The target is a PepSY domain-containing protein from Rhodobacterales. Its binding site spans a helix, the adjoining loop and several β-strands, with charged and nonpolar side chains lying close together.

Target sequence: MRLVTLMLAIPALASPAVAHDRCTVPQDQRRPANELRAELKAKGWTVGKIELEEGCYEVRGEDQTGLSVEVLFDPASFQEIGRDD

Starting antibody Fv: VH: QVQLVQSGAEVKKPGSSVKVSCKASGGSLYGLRTSWVRQAPGQGLEWMGGIIPEIGDENYAQKFQGRVTITADESSAYMELSSLRSEDTAVYYCATSTGNPKYPGMAYWGQGTLVTVSS VL: DIQMTQSPSTLSASVGDRVTITCRASQNVRNYVAWYQQKPGKAPNLLIYKAKNLHTGVPSRFSGSGSGTEFTLTISSLQPDDLATYYCQQDQLPDTFGQGTKVEVK

In silico complex, binder last:
């Protein structure tokens, strides 16, 4: 009747705050940003700059109501991930 | 630091086309926004279009839509302007971003390429 | 397309003067305005990005301000080396430049 197991495995140093990508789609699986631009224009957006941000496509422009927006999209599904500001 | 060197001056006839090259050293163009800007003699700067190869985004000013094609790979960008007119006589510049969206703007510029269109 | 209108078209000032150039956008561009300096016969140089941030290596006498539709480039103490034409630009694509402001040093 004896219990002896000291398991202490903190691999240490769990990664500290590394910049976290919000989208993790491999580059070869991304759809061209021009397709996102066309899709948003068809929905009534005024599409301006598109850039790669945190692994997502960040779109600056105006949505269909004319509201100025900065929105992150998944680069494969084109699903809205979030809005900056 | 990306350095951009453009092809030499050209003299063209109306109705022809010109292709200006922009070669990068010190880094890749793949993830950078590369823009083309022209300046007619005594006039201001005019944005023509731009491309980010990595994400497959290319854009053109409405004035040049249908006449301009911008392409790029990791080491070079090209701007081709067709159906040339005398009004297209200008210095043509390529310029790139830093590649970091926190630091926008055309940070690096080529030396310019004079294109003269005359009969 | 968004129009950028600069004023004045030309100004003449003495070394040491405070110089102000304004730029008005035809619609709200938030803070997405850059300023460029171009000396005769040379390519433009980036001075200011995002309306008010100095690009690397730009002297501190240059500053930018504004948001929305009205923007200002200020040179706090004009130097002989500042003889150039200055352009504002909105970069929301399609990009557009102002028509330029030529600064002459007396």
């Amino acid at each position: 009747m004896r219990l002896v197991t000291l398991m202490l495995a903190i691999p240490a140093l769990a990664s500290p705050a590394v910049a976290h990508d919000r989208c993790t789609v491999p580059q070869d699986q991304r759809r061209p940003a021009n397709e996102l631009r066309a899709e948003l224009k068809a929905k009534g957006w005024t599409v301006g700059k598109i850039e790669l941000e945190e692994g997502c496509y960040e779109v600056r422009g105006e949505d269909q109501t004319g509201l100025s927006v900065e929105v992150l999209f998944d680069p494969a599904s084109f699903q809205e991930i979030g809005r900056d500001d | 630091q990306v350095q951009l060197v453009q092809s030499g001056a050209e003299v063209k006839k109306p109705g022809s086309s010109v292709k200006v090259s922009c070669k990068a050293s010190g880094g890749s163009l793949y993830g950078l926004r590369t823009s083309w800007v022209r300046q007619a003699p005594g006039q201001g700067l005019e944005w023509m279009g731009g491309i980010i190869p990595e994400i497959g985004d290319e854009n053109y000013a409405q004035k040049f839509q249908g006449r301009v094609t911008i392409t790029a790979d990791e080491s070079s960008a090209y701007m081709e302007l067709s159906s040339l007119r005398s009004e297209d006589t200008a210095v043509y510049y390529c310029a790139t971003s830093t590649g970091n969206p926190k630091y926008p703007g055309m940070a690096y510029w080529g030396q310019g390429t004079l294109v003269t269109v005359s009969s | 397309d968004i129009q950028m209108t600069q004023s004045p078209s030309t100004l003449s000032a003495s070394v040491g003067d405070r110089v102000t150039i304004t730029c008005r956008a035809s619609q709200n561009v938030r803070n997405y305005v850059a300023w460029y300096q171009q000396k005769p016969g040379k390519a433009p140089n980036l001075l200011i990005y995002k309306a008010k941030n100095l690009h690397t290596g730009v002297p501190s006498r240059f500053s930018g301000s504004g948001s929305g539709t009205e923007f200002t480039l200020t040179i706090s103490s004009l130097q002989p080396d500042d003889l150039a034409t200055y352009y504002c630009q909105q970069d929301q694509l399609p990009d557009t430049f102002g028509q330029g402001t030529k600064v002459e040093v007396k």

All structures and binding effects here are predicted by computation, not measured in a laboratory. HC and LC mark the antibody's heavy- and light-chain residues, numbered sequentially along each chain. Each mutant is made from, and compared with, the best design so far.

Problem: HC Y30 rests against target Q27 and hydrogen-bonds to it. Does HC Y30→W disrupt association with the target?

Solution: No, predicted association is unaffected, and tyrosine stays. Tryptophan only grazes target Q27, which suggests that the hydrogen bond contributes little.

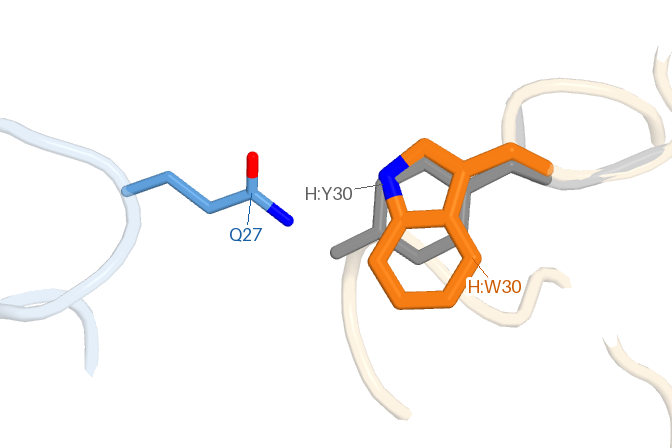
HC Y30→W beside target Q27, with the old side chain gray, the new one orange and the target blue. Dashes in these pictures mark polar contacts in a single prediction; the text follows the consensus of the predictions, so the two can differ.

Problem: LC D91 forms a salt bridge with target K49 and also hydrogen-bonds to it through its own backbone. What is the expected outcome of LC D91→G?

Solution: Probably greatly diminished binding, so aspartate stays. No reliable bound structure emerges. Glycine removes the charge and may also loosen the loop.

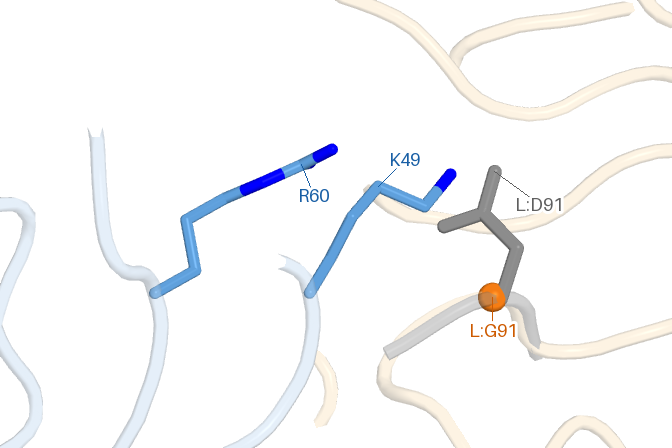
LC D91→G laid onto the earlier design's pose, with target K49 and R60.

Problem: LC Y32 contacts target R60 and E70, while LC D91 and LC Q92 both bond to target K49. Is combining LC Y32→W, LC D91→Q and LC Q92→E an improvement?

Solution: No, it is a large predicted step backward and is discarded. All three new residues engage target R60, giving up the bonds to K49 and E70. Losing the aspartate may contribute, though the edits cannot be separated.

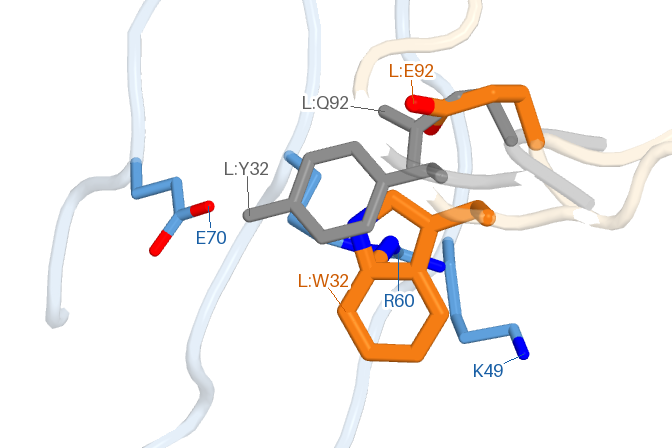
LC Y32→W and LC Q92→E with target K49, R60 and E70.

Problem: HC D57 lies against target A33 and pairs with R37 on the same helix. True or false: with HC D57→I, the antibody no longer binds as well.

Solution: True, it is predicted to bind far less well, and the edit is dropped. Isoleucine merely brushes target N34, and neighbouring backbone bonds to target A33 and N34 disappear. The salt bridge probably holds this loop against the helix.

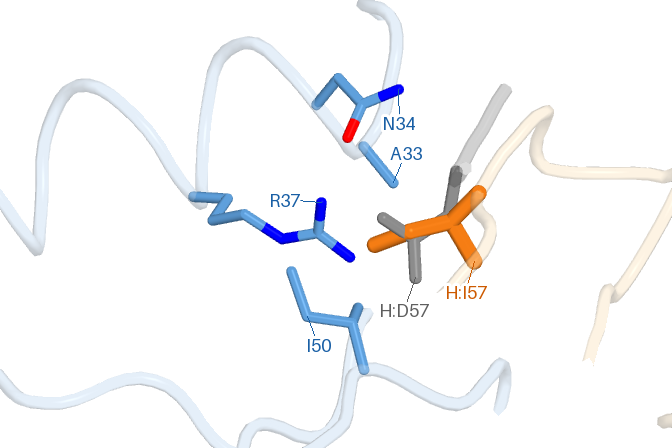
HC D57→I with target A33, N34, R37 and I50.

Problem: Rate LC D91→S, which replaces the salt-bridge partner of target K49 with a small polar residue.

Solution: Very harmful to predicted binding, so it is not kept. The backbone hydrogen bond to target K49 survives, but the salt bridge goes, as does the bond from LC R30 to target S68. The negative charge seems to be what matters.

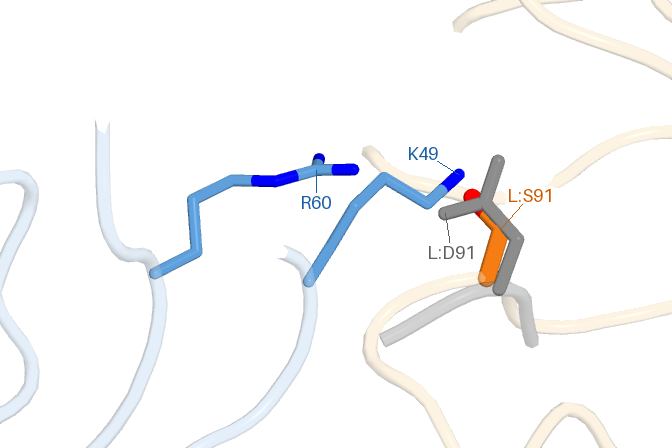
LC D91→S with target K49 and R60.

Problem: HC R33 bonds to the backbone of target I50, close to the like-charged K49. HC G56 bonds backbone to backbone with target N34, and LC D91 pairs with target K49. What verdict would you give HC R33→V, HC G56→L and LC D91→R together?

Solution: Unfavourable; computed binding falls steeply, and none is kept. No dependable pose is found. Putting a positive charge beside target K49 is a plausible cause, but the other edits may share the blame.

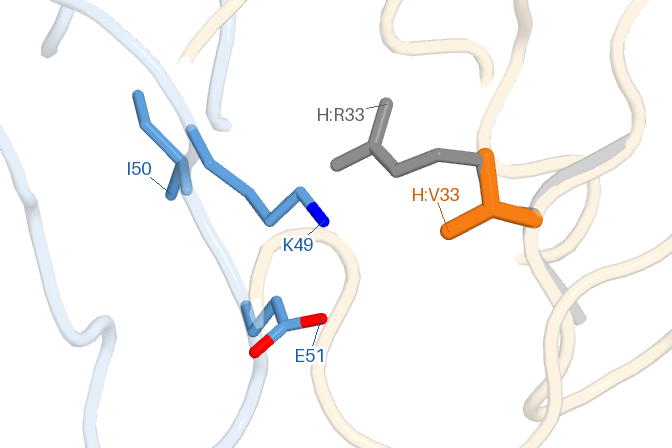
HC R33→V laid onto the earlier design's pose, with target K49, I50 and E51.

Problem: HC E58 hydrogen-bonds through its backbone to target N34. Does HC E58→I disrupt association?

Solution: No, predicted association is promoted, and the edit is carried forward. The backbone bond persists, while LC Q92 loses its bond to target K49. These contacts do not explain the gain.

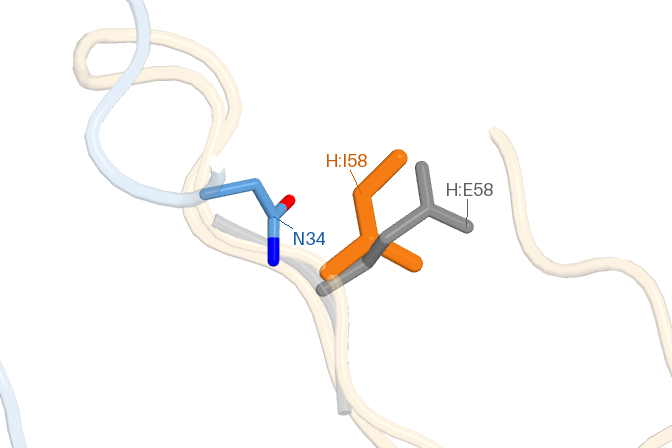
HC E58→I beside target N34.

Problem: HC D57 still touches target A33 and pairs with target R37. What is the expected outcome of HC D57→L?

Solution: Probably much weaker binding, so aspartate stays. The mutant cannot be placed on the target with confidence. Like isoleucine, leucine offers target R37 no opposite charge, which likely explains both results.

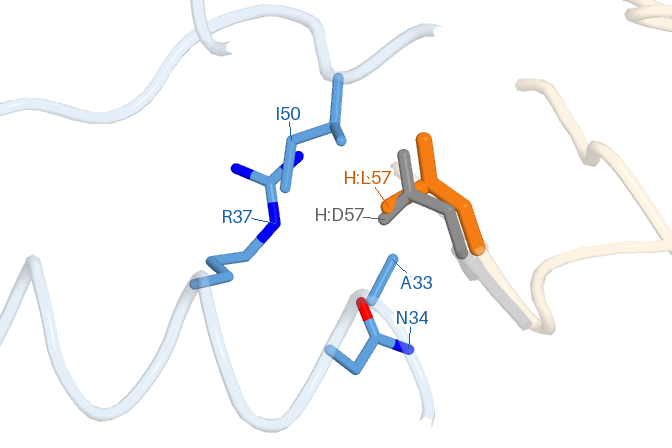
HC D57→L with target A33, N34, R37 and I50.

Problem: HC I55 nestles among target A33, I50, E51, L52 and Y57, sharing a backbone bond with A33. Is HC I55→F an improvement?

Solution: No, it is a major predicted setback and is rejected. With no trustworthy pose, the reason is uncertain, but a rigid aromatic ring may be too bulky for this largely nonpolar patch.

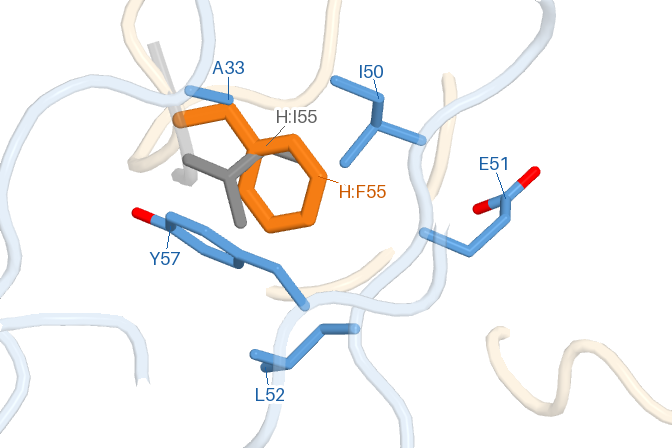
HC I55→F with target A33, I50, E51, L52 and Y57.

Problem: LC Q92 now leans on target R60. True or false: with LC Q92→H, the antibody no longer binds as well.

Solution: False; it is predicted to bind better and becomes the best design so far. Histidine lies against target R60 and G61, hydrogen-bonding to the G61 backbone and to S68. Its ring likely helps by combining a flat surface with polar nitrogens. Elsewhere, HC R33 gains a salt bridge to target E51, while HC E54 loses its own to target R30.

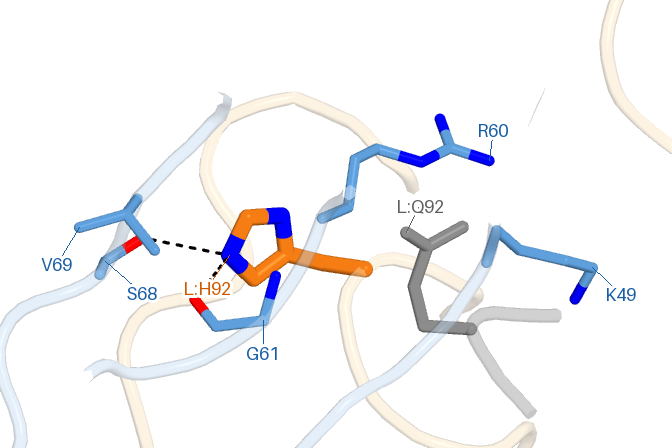
LC Q92→H with target K49, R60, G61, S68 and V69.

Problem: HC P53 has no lasting target contact, while HC G56 and HC I58 bond through their backbones to target N34. Rate the combination of HC P53→L, HC G56→R and HC I58→T.

Solution: Beneficial, the prediction suggests, and all three are carried forward. The backbone bonds remain, and HC L53 makes no lasting contact either. HC R56 reaches along target P32 to bond with the backbone of target R30. That reach may help, but no edit is tested alone.

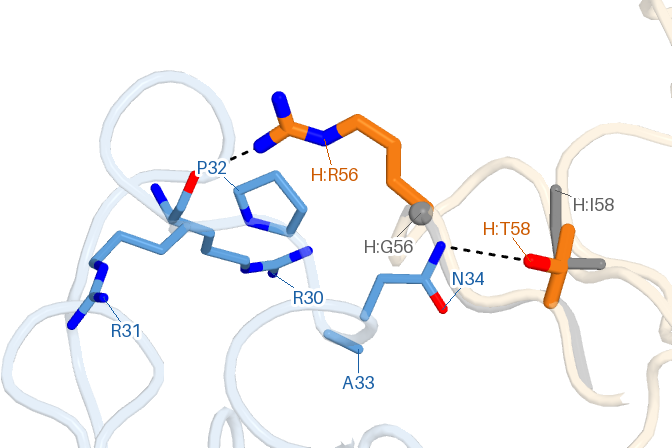
HC G56→R and HC I58→T with target R30, R31, P32, A33 and N34.

Problem: LC Q27 hydrogen-bonds to target E62. What verdict would you give LC Q27→N?

Solution: Neutral; modelled binding is flat, and glutamine stays. The shorter amide still reaches target E62, so either length seems to serve.

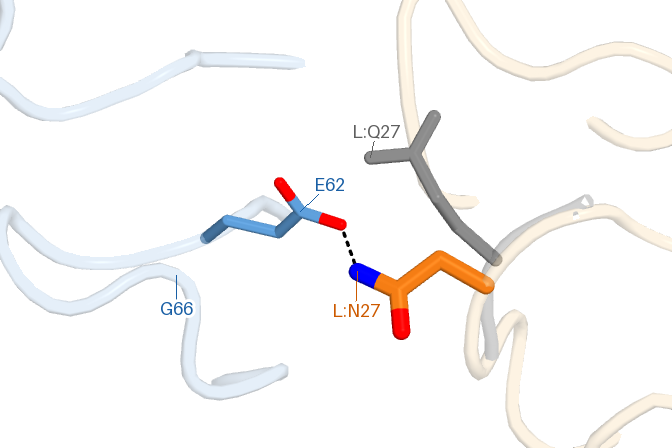
LC Q27→N with target E62 and G66.

Problem: LC R30 pairs with target E70 and contacts target S68, V69 and D84. LC Y32 touches target R60 and E70, and LC H92 meets target R60, G61 and S68. Do LC R30→N, LC Y32→S and LC H92→L together disrupt association?

Solution: Yes, predicted association is weakened, and the mutant is set aside. Asparagine and serine scarcely reach the target, while leucine makes a backbone bond with target K49 instead. Losing the polar network around target S68 and E70 is the likely collective cost.

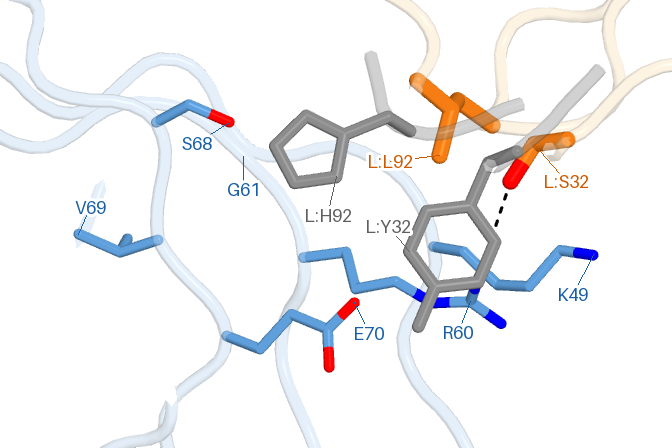
LC H92→L and LC Y32→S with target K49, R60, G61, S68, V69 and E70.

Problem: HC I55 sits against target A33, I50, L52 and Y57, HC T58 bonds to target N34, and LC Y32 contacts target R60 and E70. Is combining HC I55→L, HC T58→Y and LC Y32→W an improvement?

Solution: No, predicted binding is on par, and the edits are not adopted. Leucine shifts its packing to target E51, tyrosine adds packing on target N34, and both retain their backbone bonds. Tryptophan preserves the old contacts. Small gains and losses may cancel.

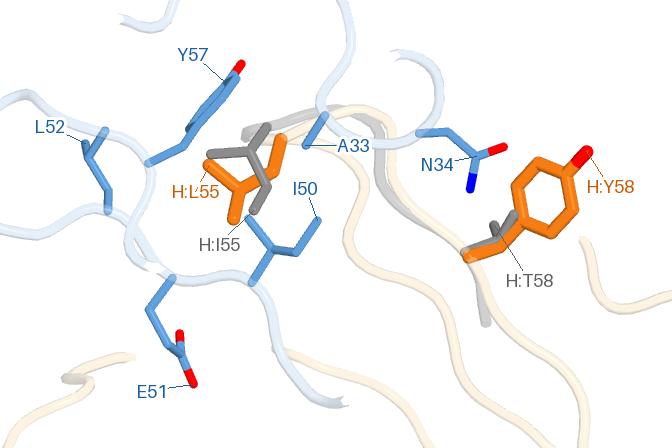
HC I55→L and HC T58→Y with target A33, N34, I50, E51, L52 and Y57.

Problem: HC Y30 still hydrogen-bonds to target Q27. True or false: with HC Y30→L, the antibody no longer binds as well.

Solution: False; it is expected to bind about as well, and tyrosine stays. Leucine makes no persistent contact, again suggesting that this position contributes little.

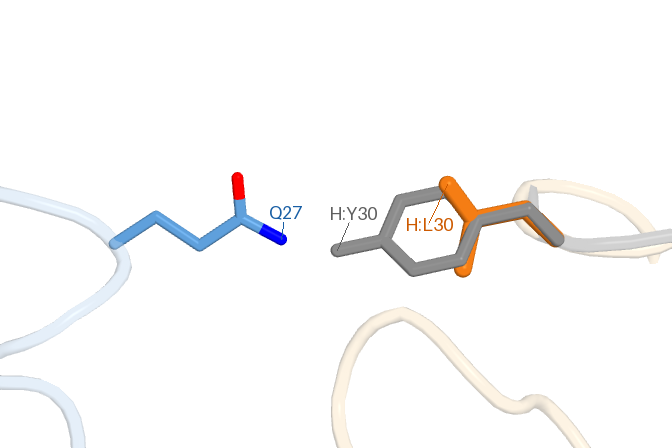
HC Y30→L beside target Q27.

The best design overall carries HC P53→L, HC G56→R, HC E58→T (by way of isoleucine) and LC Q92→H. It is predicted to bind far better than the start, with a confidently modelled interface.

Final sequence: VH: QVQLVQSGAEVKKPGSSVKVSCKASGGSLYGLRTSWVRQAPGQGLEWMGGIILEIRDTNYAQKFQGRVTITADESSAYMELSSLRSEDTAVYYCATSTGNPKYPGMAYWGQGTLVTVSS VL: DIQMTQSPSTLSASVGDRVTITCRASQNVRNYVAWYQQKPGKAPNLLIYKAKNLHTGVPSRFSGSGSGTEFTLTISSLQPDDLATYYCQQDHLPDTFGQGTKVEVK

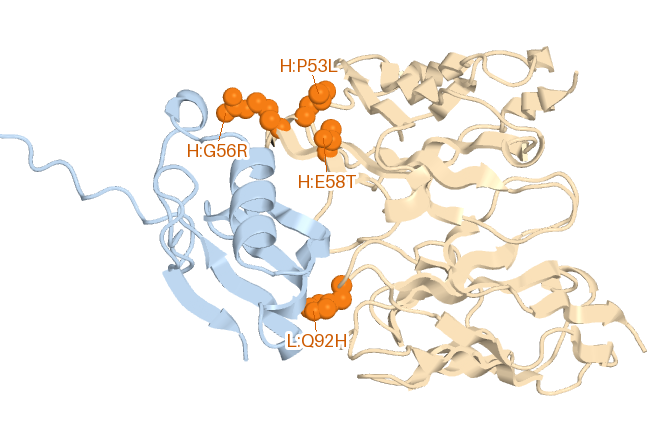
The final complex, with the target pale blue, the antibody pale orange and side chains that differ from the start as orange spheres.

Against this target, the predictions favour acidic side chains facing its positive charges: HC D57 for target R37, and LC D91 for target K49 and R60. They favour an aliphatic residue at HC 55, beside target A33, I50, L52 and Y57, in a loop whose backbone bonds to the helix. On the strands, they favour histidine at LC 92 for target G61 and S68, and probably LC R30 with an aromatic at LC 32 for target E70.

HC L53, HC R56 and HC T58 are favoured as a set, while HC 30, HC 58 and LC 27 appear tolerant of change. The changes to avoid are removing either key aspartate, placing phenylalanine at HC 55, and stripping away the light chain's polar contacts with target S68 and E70.